A leucine set among glutamates on a helical surface marked the binding site on the target, a hemerythrin domain-containing protein from a Myxococcales bacterium. The starting design was a 69-residue minibinder. All structures and binding outcomes described here were computed, and none was measured.

Target sequence: MLLTLSTHRRREPPGLVELLEACHQRIRHFIGLCREVARRGDVPGAEVARACADAARYFREALPLHVADEDESIFPRLFGSSAAVDNALATLRVEHAQQEEQVALLLRALEHVRRQPLDERARSQLSAIAVPLEAELEEHLLLEESTIFPVIRDFLSKEAQRSIVDELRARRSSSALAIVNTEAKP

Starting binder sequence: MTYEEFKKYIEDAVREGSMTGAEAFRIILKFPLQVFNKVRENGSEADREELEKLKDLAVEFFREHLLNQ

Co-folded model of the target and the binder:
Amino acid sequence: MLLTLSTHRRREPPGLVELLEACHQRIRHFIGLCREVARRGDVPGAEVARACADAARYFREALPLHVADEDESIFPRLFGSSAAVDNALATLRVEHAQQEEQVALLLRALEHVRRQPLDERARSQLSAIAVPLEAELEEHLLLEESTIFPVIRDFLSKEAQRSIVDELRARRSSSALAIVNTEAKP
Amino acid sequence: MTYEEFKKYIEDAVREGSMTGAEAFRIILKFPLQVFNKVRENGSEADREELEKLKDLAVEFFREHLLNQ
Repeated sequence: MLLTLSTHRRREPPGLVELLEACHQRIRHFIGLCREVARRGDVPGAEVARACADAARYFREALPLHVADEDESIFPRLFGSSAAVDNALATLRVEHAQQEEQVALLLRALEHVRRQPLDERARSQLSAIAVPLEAELEEHLLLEESTIFPVIRDFLSKEAQRSIVDELRARRSSSALAIVNTEAKP
Repeated sequence: MTYEEFKKYIEDAVREGSMTGAEAFRIILKFPLQVFNKVRENGSEADREELEKLKDLAVEFFREHLLNQ
């Protein structure tokens, strides 16, 4: 009896690409939530306000960490792999900067709806920002998932991938400490 | 025109030299973006499955034509 056959299907702990995929799923979730709460009139105001607060927290606090993961830990290790990869990296970095401006607009629209969740004008303003941003983010994520993720899987050693994961975790530990200190001061 | 017919057309253009690999890849990404907009507005389960298939095909196209240089 080959008792070890079932162990060949066990997954190791989440690797770098799996962690990045989870981050991309959260981006899609929260930008879609912004679109949905702006569009749906059948949601109680308290739930709309809570969704806006959760989305705002994500885009203010978590999204910048994911962007830093890519800009500071991942992209520098991939640069020079090929002309195609270098061109994708250059495009992605420009898009990260452009997204910062659009996210600032999104955060202000989210705050207006959070304060006035039944205000149709505030919801329309949120929708006007969230809908095109969702499309822009999807294009951005598709470029990363189609170019950067295969390069990580195929060309980075397991040791390099583990080092990147350590950097990602360290970035979040430092950020969590800073957030706790800020919360303790008000 | 189906995605498979369009992909073949693009691959032939790259093979013949009338289109670069980078140009072809950018065009191939437009298909999943079109389906994504449909899924966002009023997408069925079949549309969601098509979107994931198109994303997988874009990854395969990148590997076949751009990564192995």

In the starting model, binder helix 2 ran along the target from E134 to T147, passing that leucine, L142. Helix 3 and the loop after it extended the interface to target P150, D154 and F155. Each variant carried one or more swaps in the binder and was compared with the parent, the best design up to that point.

## Variant 1: L29K + R40P

L29K + R40P was likely detrimental to binding, relative to the parent. In binder helix 2, L29 had rested against target L143, while R40 had formed a salt bridge with target E134 and a hydrogen bond to the backbone of V131. The variant could not be placed reliably. Proline can offer neither polar interaction and tends to disrupt helices, but the paired swaps left the cause unresolved.

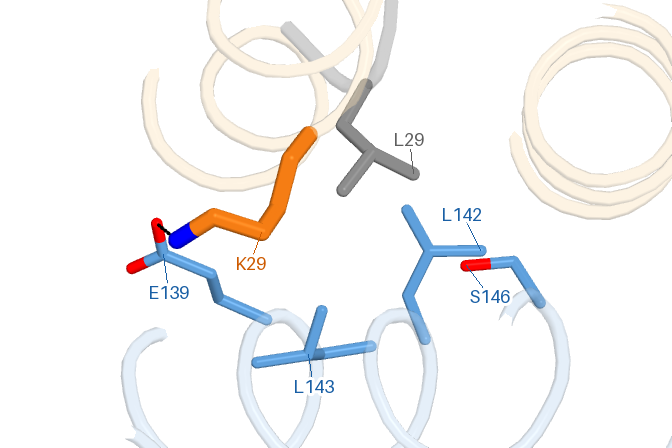
L29K near target E139, L142, L143 and S146, with the old side chain in gray, the new one in orange and target residues in blue. Throughout, dashed lines are the polar contacts of just the one model drawn; the discussion ignores those that don't recur across predictions.

## Variant 2: R40I

Relative to the parent, R40I probably bound far worse. No dependable model of the complex emerged. Isoleucine is short, branched and nonpolar, so it could not replace the arginine's bonds to target E134 and V131. Their loss presumably outweighed any relief from removing a positive charge near target R35.

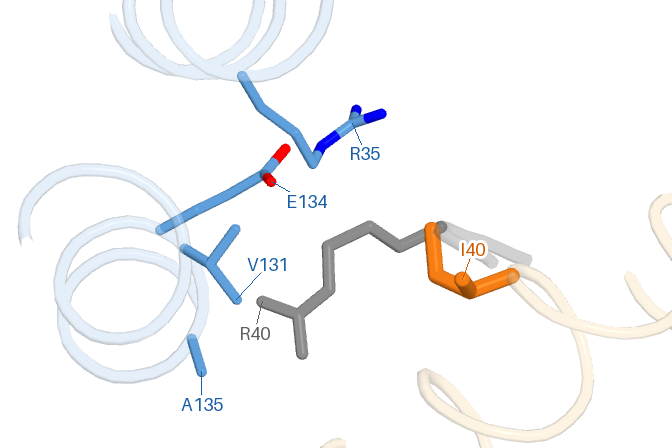
R40I near target R35, V131, E134 and A135, with the variant laid onto the parent's pose.

## Variant 3: R40E

R40E was predicted to be unfavorable for binding, and its position on the target was uncertain. Glutamate might have paired with target R35, but it also brought a negative charge toward E134 and could not donate a hydrogen bond to V131. This suggested that pairing with E134 mattered more than accommodating R35.

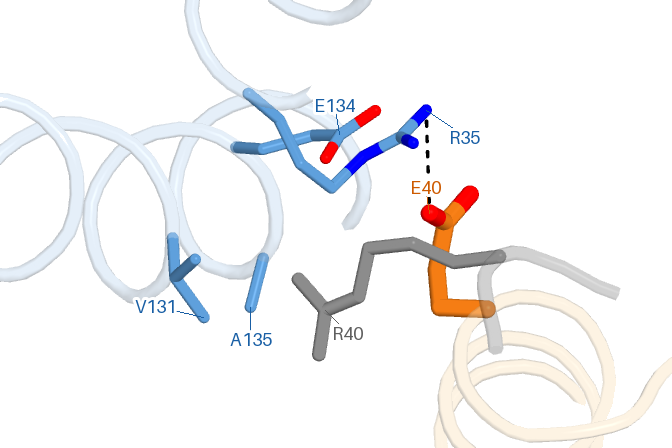
R40E near target R35, V131, E134 and A135.

## Variant 4: L29K

The binder bearing L29K alone was expected to stick to the target better than the parent, and it became the new parent. Where leucine had packed against target L143, lysine only grazed L142 and L143, and binder L33 lost its packing on L142. These contacts did not explain the gain, although a positive charge may have suited the acidic surroundings. The result implicated R40P in the earlier double swap.

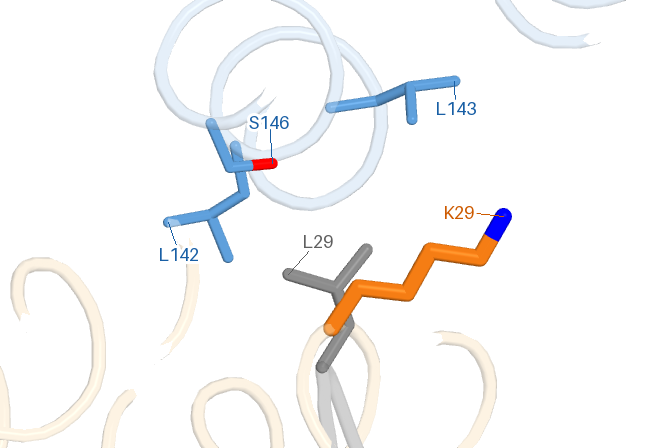
L29K near target L142, L143 and S146.

## Variant 5: F62Y + L66F

F62Y + L66F was likely very detrimental to binding, relative to the parent. In binder helix 3, F62 had nestled against target A84, V85, S146 and T147, with L66 just brushing A84. The variant had no well-defined placement. An added hydroxyl or a bulkier neighbor may have crowded this patch, but neither swap was tested alone.

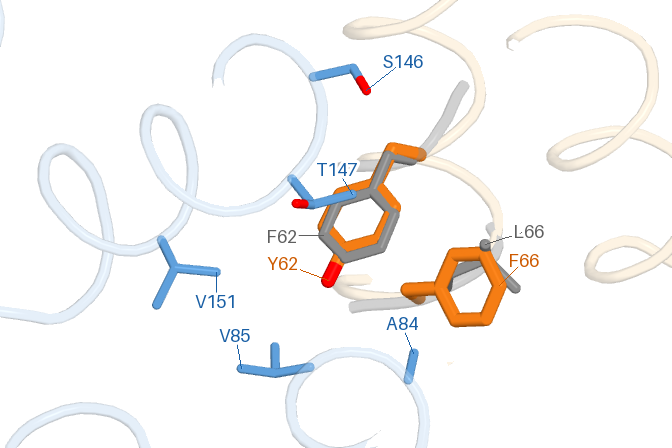
F62Y + L66F near target A84, V85, S146, T147 and V151, with the variant laid onto the parent's pose.

## Variant 6: L67M

Relative to the parent, L67M probably bound far worse. L67, in the binder's terminal loop, had leaned on target V151, whereas the methionine variant yielded no trustworthy complex. Methionine is also hydrophobic, though more flexible, and the contacts offered no clear reason for so large an effect.

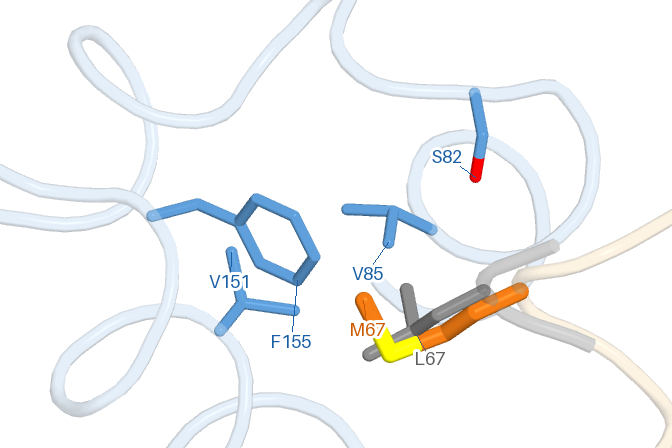
L67M near target S82, V85, V151 and F155.

## Variant 7: F36W

F36W was computed to be roughly neutral for binding, and the parent was retained. In binder helix 2, phenylalanine had lain against target E134 and E138, and the larger tryptophan also covered A135. Binder R40 meanwhile stopped packing against E134, so the gain and loss may have canceled.

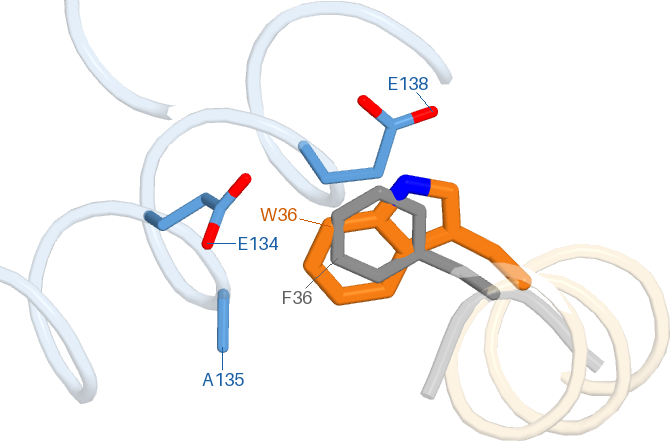
F36W near target E134, A135 and E138.

## Variant 8: V59A

The binder bearing V59A was predicted to stick less well than the parent. V59, in helix 3, had packed against target S146, and the variant's binding mode was left in doubt. Alanine offers less nonpolar surface, which may have mattered with this particular parent.

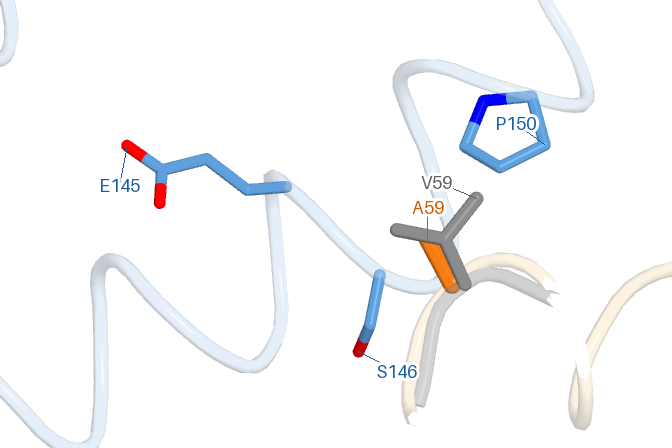
V59A near target E145, S146 and P150.

## Variant 9: A58W

A58W was likely highly detrimental to binding, relative to the parent. A58, in binder helix 3, had only skimmed target S146, and the variant could not be positioned with confidence. The light contact evidently did not signal an empty pocket, and tryptophan was probably too large for the space.

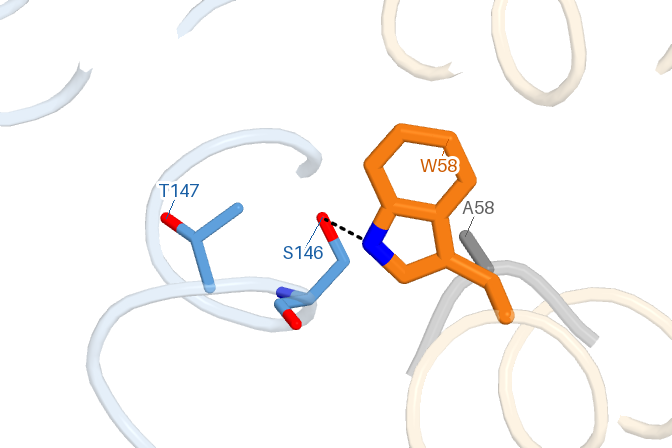
A58W near target S146 and T147.

## Variant 10: F36W + L67M

Relative to the parent, F36W + L67M probably bound far better, and both swaps were carried forward. Binder W36 again added target A135 to its contacts with E134 and E138. Where L67 had packed only on target V151, M67 spread across P150, V151 and D154, and its backbone formed a hydrogen bond with S82.

Separately, F36W had been neutral and L67M strongly unfavorable in the predictions, so the benefit belonged to the pair. The swaps lay at opposite ends of the interface and may together have settled the binder's orientation, though the contacts did not establish this.

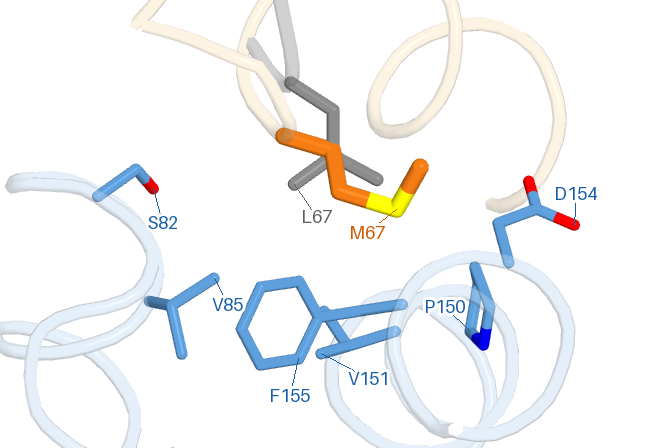
L67M near target S82, V85, P150, V151, D154 and F155.

## Variant 11: L57F

L57F was modelled as favorable for binding and entered the parent. Neither side chain at this helix 3 position made lasting contact with the target, and binder P32 lost its packing on target L142. The interface therefore did not account for the gain, which may have reflected packing within the binder.

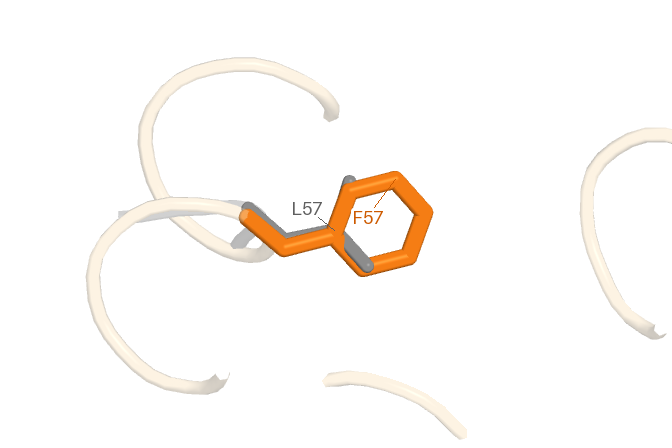
L57F, with no target residue close enough to be drawn.

## Variant 12: R40H

The binder bearing R40H was expected to stick worse than the parent. Histidine still lay against target R35 and avoided the like-charge pairing, but the salt bridge to target E134 became a hydrogen bond. As with the other swaps here, the result suggested a need for arginine's reach and positive charge.

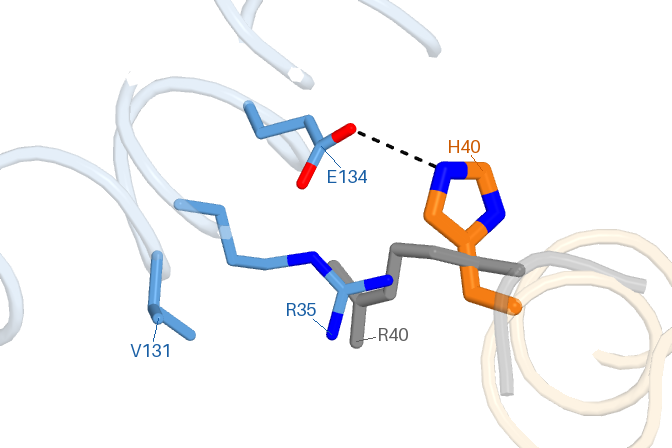
R40H near target R35, V131 and E134.

## Variant 13: L51Y

L51Y was likely beneficial for binding, relative to the parent, and was kept. L51, in binder helix 3, had not engaged the target consistently. Tyrosine packed against target E138 and hydrogen-bonded to it, a plausible source of the gain, since a ring tipped with a hydroxyl suits an exposed glutamate. Binder R40 also regained its hydrogen bond to V131 and its packing on E134, while P32 replaced L33 against target L142.

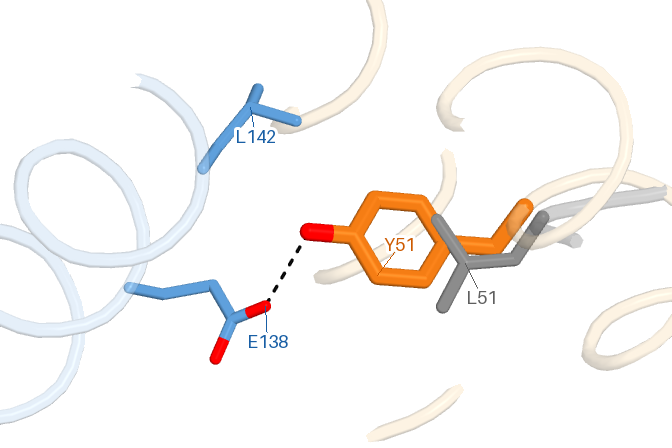
L51Y near target E138 and L142.

## Variant 14: F25H

Relative to the parent, F25H probably bound far worse. F25, in binder helix 2, had packed against target T147, which the smaller, more polar histidine scarcely reached. Binder F62 lost target A84, and M67 lost its hydrogen bond to S82. New contacts of V59 with target P150 and F62 with V151 did not compensate, suggesting that the phenyl ring helped seat this end of the binder.

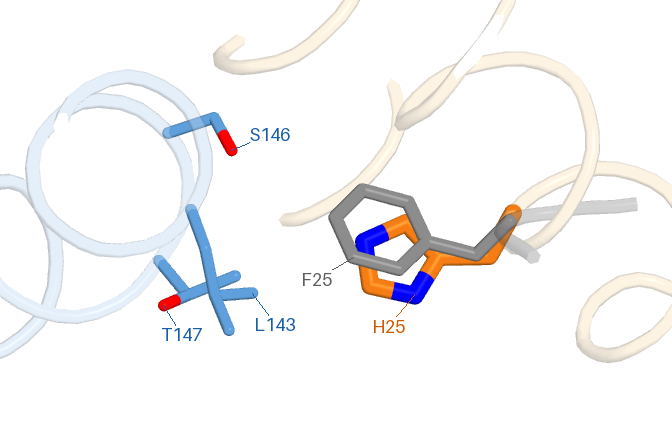
F25H near target L143, S146 and T147.

## Variant 15: N42T + V59A + N68H

N42T + V59A + N68H was predicted to be favorable for binding, and the variant became the parent. Position 42, in binder helix 2, had no persistent target contact before or after, and A59 kept valine's packing on target S146. In the terminal loop, H68 lay against target F155, which asparagine had barely met. Binder L33 regained target L142 and R63 packed on D154, while R40 lost its packing on E134.

The ring contact with F155 may have helped, but no swap could be credited individually. Alanine at 59, unfavorable alone in an earlier parent, was at least tolerated here.

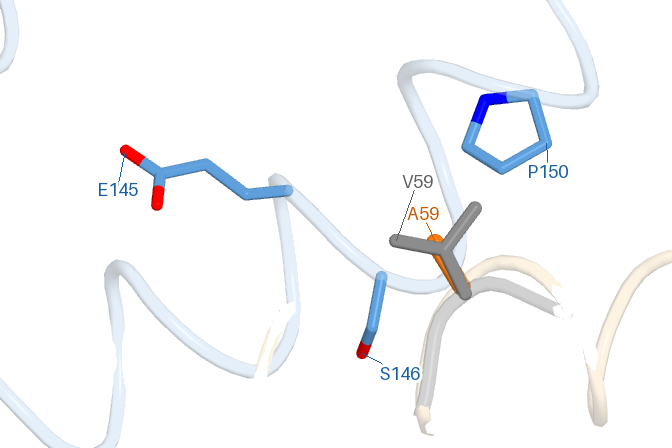
V59A near target E145, S146 and P150.

## Variant 16: P32Y + N37E + A59T

The binder bearing P32Y + N37E + A59T was computed to stick about as well as the parent, which was retained. In helix 2, Y32 kept proline's contact with target L142 and added packing and a hydrogen bond to E138. E37 grazed target A135, where asparagine had made no stable contact, and T59 reached P150 as well as S146.

Binder F25 and K29 also gained packing, but K30 lost its salt bridge to target E139, L33 left L142, and R40 lost its hydrogen bond to V131. These changes may have offset one another.

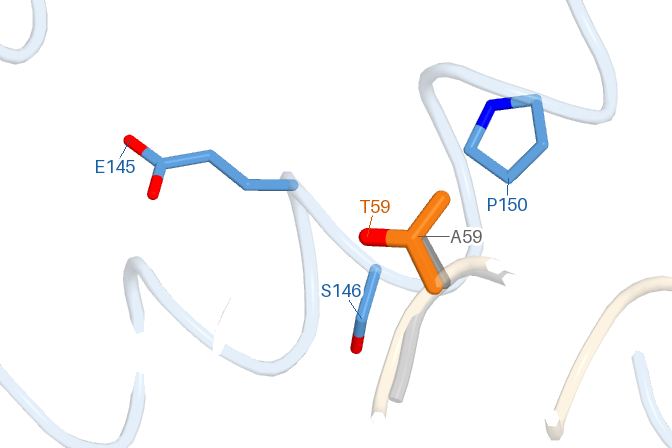
A59T near target E145, S146 and P150.

## Final design

Variant 15 was the best overall, carrying L29K + F36W + N42T + L51Y + L57F + V59A + L67M + N68H. Its interface was modelled with confidence, and it was predicted to bind far better than the starting design.

Final binder sequence: MTYEEFKKYIEDAVREGSMTGAEAFRIIKKFPLQVWNKVRETGSEADREEYEKLKDFAAEFFREHLMHQ

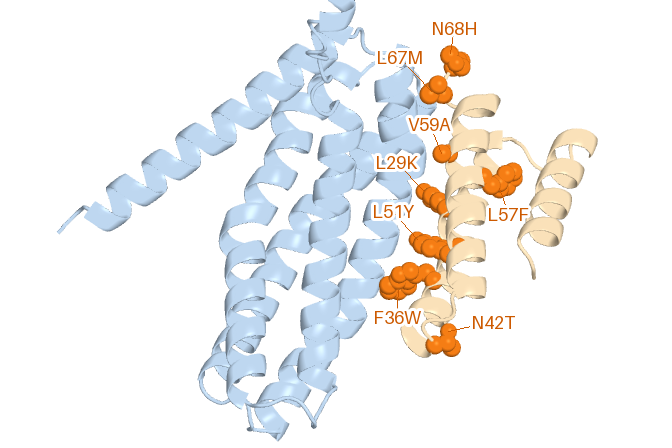
The final complex, with the target in pale blue, the binder in pale orange and side chains that differ from the start as orange spheres.

## What the predictions favored

At the acidic end of the site, the predictions favored arginine at binder position 40, bonded to target E134 and V131 despite nearby R35, and tyrosine at 51 against target E138. Binder K30 and K55 paired with target E139 and E145, while P32 and L33 covered L142, and lysine was preferred to leucine at 29.

Toward the other end, binder F25 and F62 supplied nonpolar rings against target T147, with F62 also on A84 and V85, and R63 paired with D154. Tryptophan at 36 and methionine at 67 were favored as a pair, covering target E134, A135 and E138 and the patch from P150 to F155, respectively. Small side chains suited positions 58 and 59 beside target S146, and phenylalanine was preferred at 57, away from the interface.

The predictions argued against replacing R40 with a shorter, neutral or acidic residue, and against histidine at 25, tryptophan at 58 and F62Y + L66F together. They also disfavored L67M and V59A as lone swaps, each of which was carried forward only in combination.